Reading a nanobody interface through its mutants

The starting design is a nanobody (VHH) modelled against a winged helix-turn-helix domain-containing protein from Pseudonocardia. Its three CDR loops and part of its framework lie across a surface of helices and loops. All structures and binding outcomes here are computed predictions, not measurements.

Target sequence: MGESGEQRRALTELLAIVGTSKAGDRLPAERRLAEQLGVSRSAVRHALRELSRHELIATRRQAGSFVTAPGPAAVPGAVTSRA

Starting nanobody: EVQLVESGGGLVQAGGSLRLSCAASGSISSVVRMGWYRQAPGKQRVVVASINLGGNTWYSNSVKGRFTISRDNAKNTVYLQMNSLKPEDTAVYYCWLHTFSLRSYWGQGTQVTVSS

Backbone model:
Amino acid sequence: MGESGEQRRALTELLAIVGTSKAGDRLPAERRLAEQLGVSRSAVRHALRELSRHELIATRRQAGSFVTAPGPAAVPGAVTSRA
Amino acid sequence: EVQLVESGGGLVQAGGSLRLSCAASGSISSVVRMGWYRQAPGKQRVVVASINLGGNTWYSNSVKGRFTISRDNAKNTVYLQMNSLKPEDTAVYYCWLHTFSLRSYWGQGTQVTVSS
Repeated sequence: MGESGEQRRALTELLAIVGTSKAGDRLPAERRLAEQLGVSRSAVRHALRELSRHELIATRRQAGSFVTAPGPAAVPGAVTSRA
Repeated sequence: EVQLVESGGGLVQAGGSLRLSCAASGSISSVVRMGWYRQAPGKQRVVVASINLGGNTWYSNSVKGRFTISRDNAKNTVYLQMNSLKPEDTAVYYCWLHTFSLRSYWGQGTQVTVSS
């Protein structure tokens, strides 16, 4: 499986985790996710960055990544305000 | 590709109820999160309620206890049951969903007007 295939699989798996988690839930650490999913840590990091860009998670320095509630700024065709 | 069509809006007196429906052209079993936003005249569009793939719900403080979001995968439909309606609930209500491809889809909106 190539790098882009590994990145897609990591993203798909993380989306399933987020889609079955409650707002506020903490995700496993990057290393544990890589082990659980059988992908590189780089692929997990890429997937987490994509989830954060789409505001599905929020990452806190030294505290980890958390599933978000939907934000008030999510509107059609608008540039989302922040990562 | 997903298309969303809202229905169930209308004019209702304060204290009344309405049930909004949002029919999707594709399966909603593969969406990460879906829900309802509303936009009152002259204001920003804000989230009202959401439900995710696992069935976990979220509500804004202004509607907690009065509104209930649900989904029916067999009908590819998401619902918003709105009880104890107030004039402040007057808005265009938009159905929204976010898919596993990280694409967002929006309906055209349905007007809800609550008279005092």

Residues are numbered sequentially along each chain, without an antibody numbering scheme, and belong to the nanobody unless marked as the target's.

Val32 in CDR1 and Phe100 and Leu102 in CDR3 gather around target Leu15, on a helix, while His98 rests against target Leu56. In CDR2, Asn52, Leu53 and Gly54 hydrogen-bond to the backbone of target Gly19, with Asn52 also reaching that of target Ser21. Arg33, Trp58 and several framework residues meet the target loop around Pro70. Each mutant is made from the best design so far, the baseline, and compared with it.

F100Y is strongly disfavored by the calculation. Phe100 lies against target Leu15 and Ala16, whereas tyrosine keeps only the leucine contact. The added hydroxyl probably suits this nonpolar stretch of helix poorly, since burying a polar group without a partner is costly. Phe100 stays.

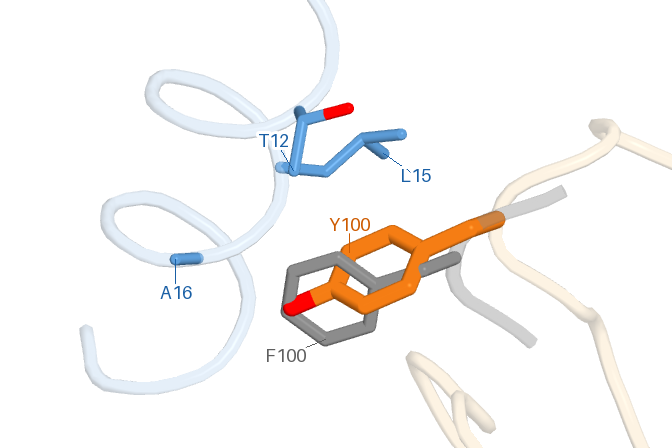
F100Y beside target Thr12, Leu15 and Ala16, with the old side chain gray, the new one orange and target residues blue. Each close-up shows one of several predicted models, with close polar atoms joined by dashes; the discussion ignores those that don't recur across predictions.

The combination of R33Y, H98F and T99D ranks better and becomes the baseline. Arg33 hydrogen-bonds to the backbone of target Thr68 and touches target Pro70; tyrosine instead settles against target Val18 and Leu56. Phe98 keeps the histidine's contact with target Leu56 and adds target His54. Position 99, in CDR3, has no lasting contact before or after, while Asn56 in CDR2 gains packing with target Ser21. Two aromatic rings covering a largely hydrophobic patch are a plausible source of the gain, but the three substitutions share the credit.

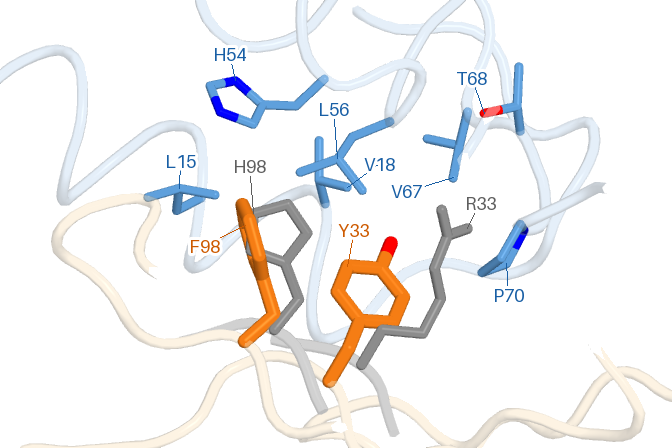
R33Y and H98F among target Val18, His54, Leu56, Thr68 and Pro70.

With N52S, N56I and F98Y, predicted binding is much weaker, and the baseline is kept. No reliable pose emerges, so only the old contacts can guide us. Both asparagines hydrogen-bond to target backbone between Gly19 and Ser21; serine has a shorter reach, and the isoleucine side chain cannot form such bonds. Tyr98 also brings a hydroxyl toward target Leu56. Any of these could contribute.

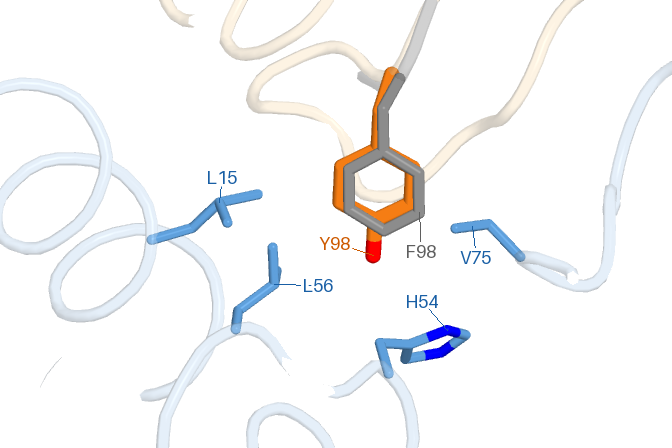
F98Y near target Leu15, His54 and Leu56.

L102V ranks about level with the baseline and is not adopted. The shorter valine still touches target Leu11 and His54 but no longer reaches target Leu15, and Leu53 loses its contact with target Thr20. Position 102 seems able to manage with a smaller hydrophobic side chain.

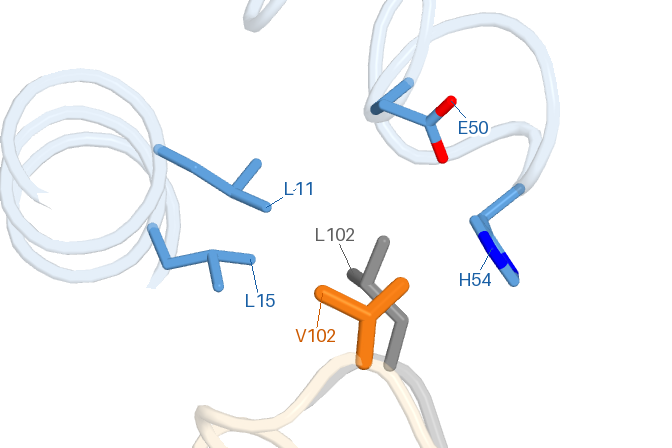
L102V with target Leu11, Leu15, Glu50 and His54.

Together, S50F, L53H and L102Q are predicted to weaken binding greatly, and all are dropped. The complex cannot be modelled with confidence. A phenyl ring may not fit where the small Ser50 of CDR2 meets target Pro70. The other two substitutions put polar groups where leucines pack, one against target Gly19 and Thr20, the other against target Leu11, Leu15 and His54. Their separate effects are unknown.

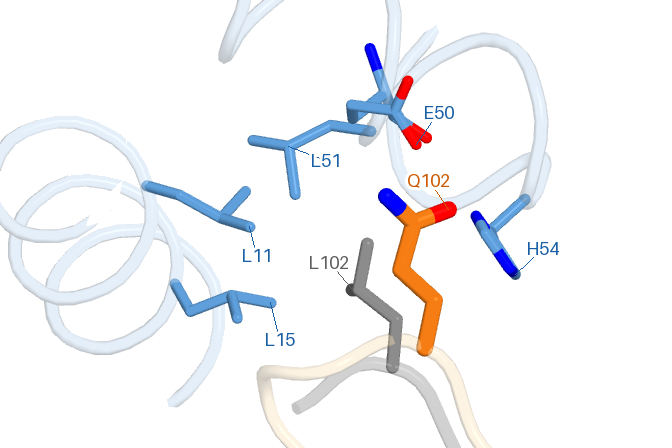
L102Q, laid onto the earlier design's pose, near target Leu11, Leu15 and His54.

M34I is favored by the calculation and joins the baseline. Neither methionine nor isoleucine at this CDR1 position makes steady contact with the target. Neighboring Tyr33, however, gains target Pro70, while Asn56 loses its packing against target Ser21. The stiffer, branched isoleucine may help position Tyr33, although the contacts alone do not establish the cause.

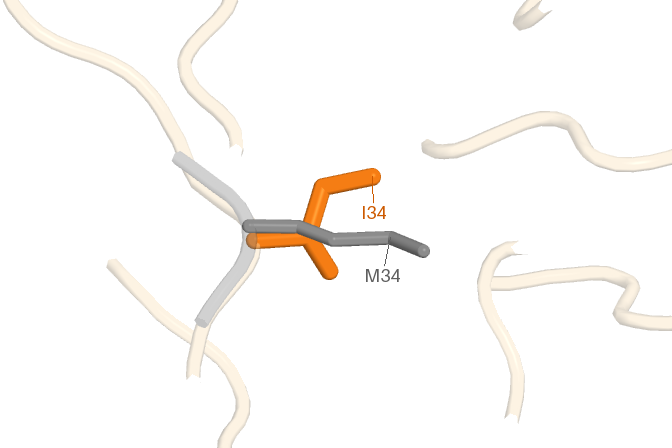
M34I, with no target residue close enough to be drawn.

The mutant carrying V32I, G54F and F100Y ranks far lower, leaving the baseline in place. It has no dependable pose. F100Y was already unfavorable alone, so little can be concluded about its companions. Isoleucine adds bulk where Val32 meets target Leu15, and phenylalanine adds a ring where Gly54 bonds, backbone to backbone, with target Gly19.

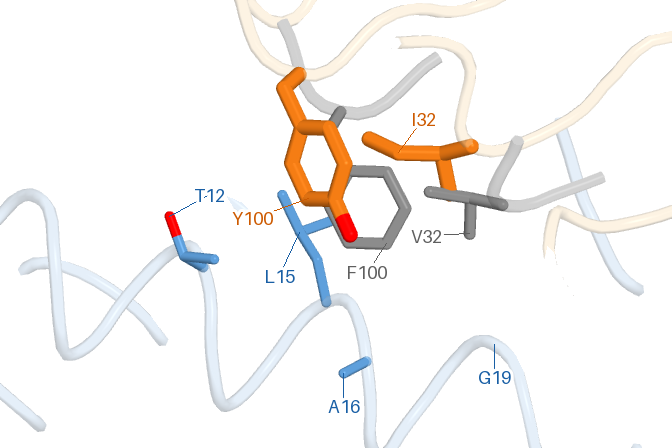
F100Y and V32I beside target Thr12, Leu15, Ala16 and Gly19.

When Y33R, F98W and R103K are made together, predicted binding is far weaker, so they are not carried forward. Arg33 hydrogen-bonds to target Thr68 and still touches target Leu56, but gives up the tyrosine's contacts with target Val18 and Pro70. Trp98 keeps target His54 and loses Leu56. Position 103, in CDR3, makes no steady contact either way. Elsewhere, Asn56 loses its bond to target Ser21, and Trp96 leaves target Pro70. The new hydrogen bonding apparently cannot repay these losses.

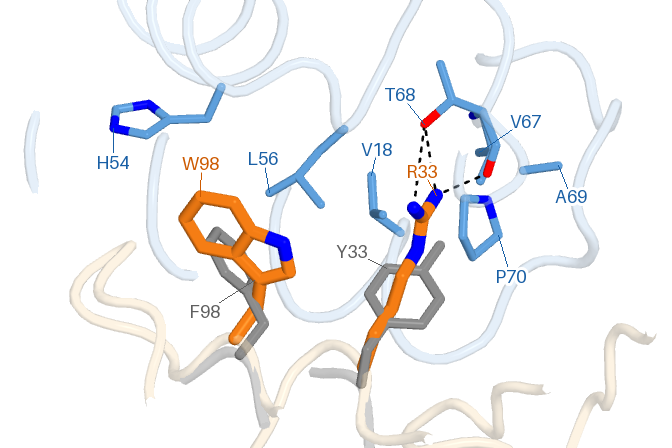
Y33R and F98W among target Val18, His54, Leu56, Thr68 and Pro70.

S50D, N52R and G54D, all in CDR2, rank much worse as a set and are discarded. The nanobody shifts on the target. Asp50 loses target Pro70, Arg52 bonds to the backbone of target Ser21 but no longer Gly19, and Asp54 touches target Thr20 instead of bonding to Gly19. Tyr33 and Asn56 also lose contacts, while Leu53 and framework Trp106 find new ones. Three larger, charged side chains probably disrupt the close fit around target Gly19.

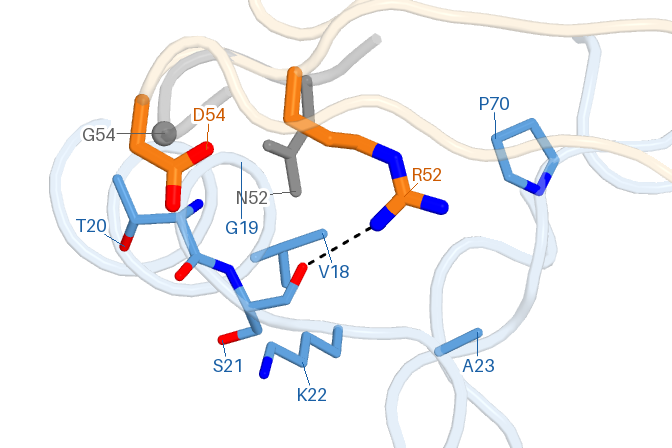
N52R and G54D along the target stretch from Val18 to Ala23.

F98W on its own is heavily disfavored by the calculation, and Phe98 remains. Tryptophan keeps target His54 and Leu56 and even adds target Ala74, but the pose moves. The larger ring may fit only by displacing the nanobody, so an extra contact need not mean a better interface.

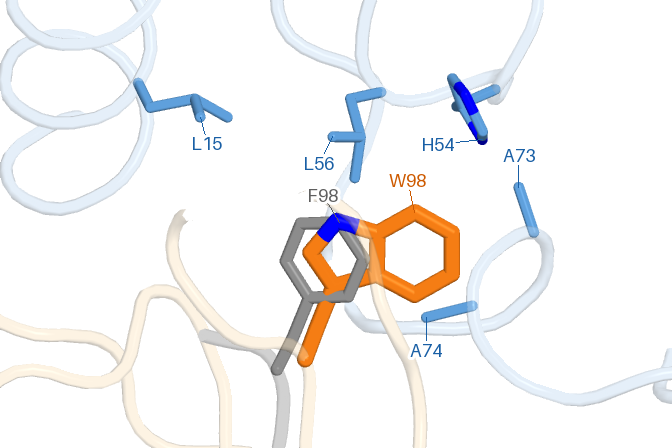
F98W near target His54, Leu56, Ala73 and Ala74.

N56W leaves predicted binding about the same, and the baseline stands. Asn56 bonds to the backbone of target Ser21 and leans on target Lys22. Tryptophan bonds to the backbone of target Thr20 instead and spreads over Thr20, Ser21 and Lys22, while Ser50 loses target Pro70. The gains and losses appear to cancel.

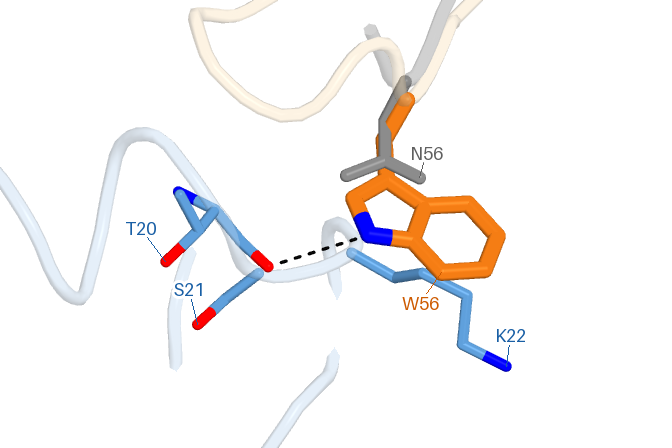
N56W against target Thr20, Ser21 and Lys22.

N56F ranks neither higher nor lower to any real extent and is not kept. The ring covers the same three target residues without a hydrogen bond. This suggests that position 56 has room to spare and that packing can substitute for the asparagine's bond.

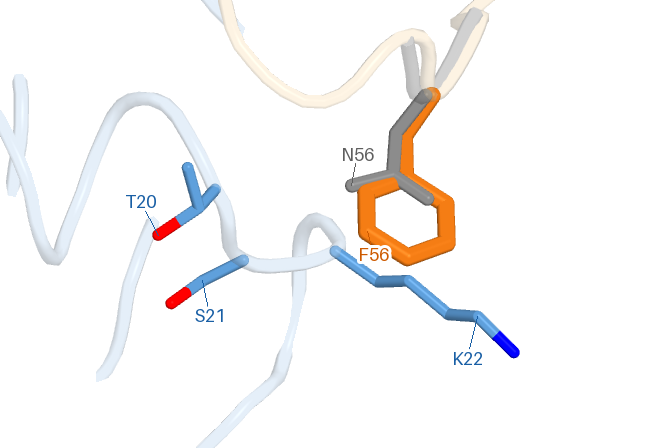
N56F against target Thr20, Ser21 and Lys22.

Combining N52L, G54L and F98L is predicted to weaken binding sharply, so the baseline is unchanged. No trustworthy pose is found. Leucine lacks the amide of Asn52, may crowd target Gly19 at position 54, and offers less flat surface than Phe98 to target His54 and Leu56. The mutant cannot separate these possibilities.

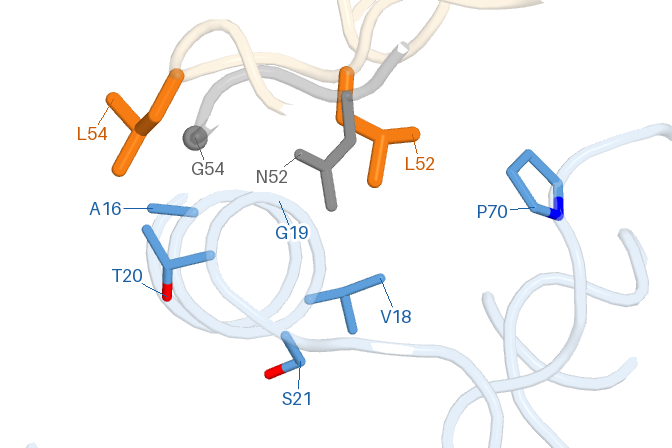
N52L and G54L near target Val18, Gly19, Thr20 and Ser21.

N52E alone ranks far worse and is set aside. This single substitution is enough to leave the pose uncertain. The asparagine amide can both donate and accept hydrogen bonds at the backbone of target Gly19 and Ser21, whereas glutamate is longer, charged and normally only an acceptor. A need for that compact amide would also fit the poor results of the mutants containing serine, arginine or leucine here.

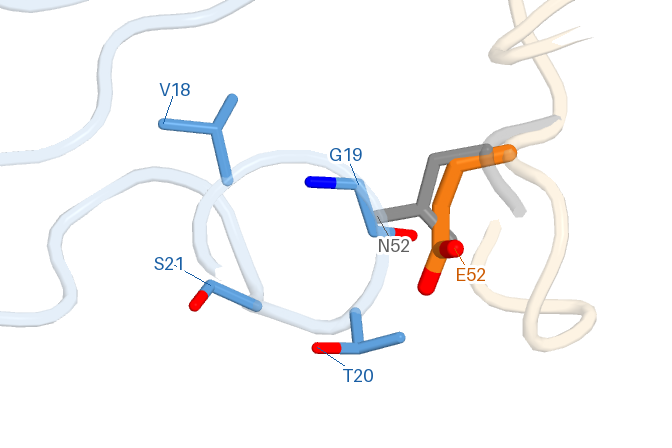
N52E, laid onto the earlier design's pose, beside target Val18, Gly19, Thr20 and Ser21.

For Y33V, L53I and G54L, predicted binding is much weaker, and none is retained. The nanobody cannot be placed reliably. Valine is probably too short to span target Val18, Leu56 and Pro70 as tyrosine does, and the other two substitutions alter residues whose backbones bond to target Gly19. Every replacement of Gly54 has fared badly, but always alongside other changes.

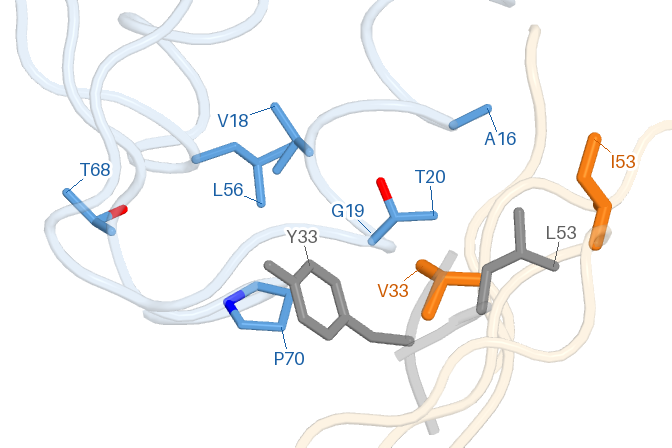
Y33V and L53I among target Val18, Gly19, Thr20, Leu56 and Pro70.

W58F makes little difference to the ranking, so Trp58 stays. Phenylalanine preserves the contacts with target Ala69 and Pro70, and Trp96 picks up target Gly71. A single aromatic ring seems sufficient at this CDR2 position.

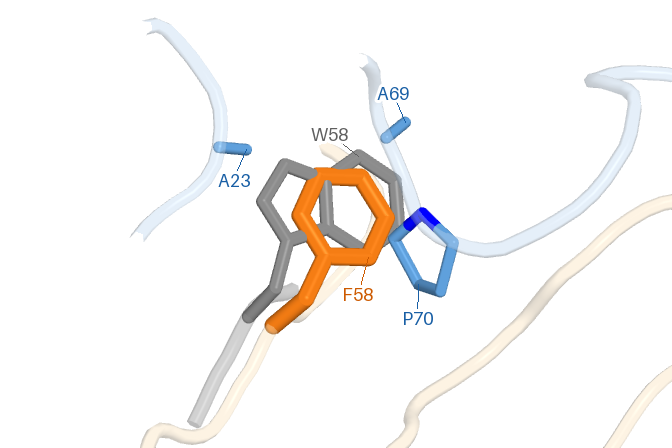
W58F beside target Ala23, Ala69 and Pro70.

The best design overall carries R33Y, M34I, H98F and T99D. It ranks far higher than the starting nanobody, and its interface is predicted with confidence.

Final nanobody: EVQLVESGGGLVQAGGSLRLSCAASGSISSVVYIGWYRQAPGKQRVVVASINLGGNTWYSNSVKGRFTISRDNAKNTVYLQMNSLKPEDTAVYYCWLFDFSLRSYWGQGTQVTVSS

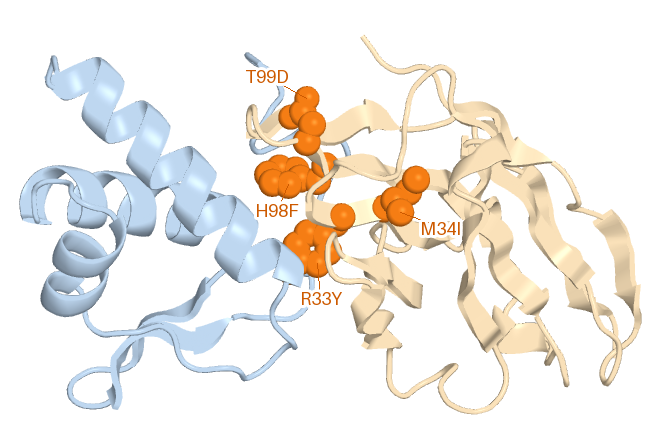
The final complex, with the target pale blue, the nanobody pale orange and the side chains that differ from the start as orange spheres.

For this target, the predictions favor well-fitted hydrophobic packing next to a precise set of backbone hydrogen bonds. Val32, Phe100 and Leu102 cover the helix around target Leu15, Phe98 meets target His54 and Leu56, and Tyr33, perhaps supported by Ile34, bridges target Val18, Leu56 and Pro70. Ser50, Trp58 and Trp96 complete the packing around that proline. At target Gly19 and Ser21, the preferred arrangement is Asn52 followed by Leu53 and Gly54, with the clearest evidence for the asparagine.

There is latitude for aromatic rings at position 56, phenylalanine at 58 and valine at 102, though with no predicted gain. The calculations argue against tyrosine at 100, tryptophan at 98 and glutamate at 52, and, less directly, against added bulk or charge at positions 50 and 54.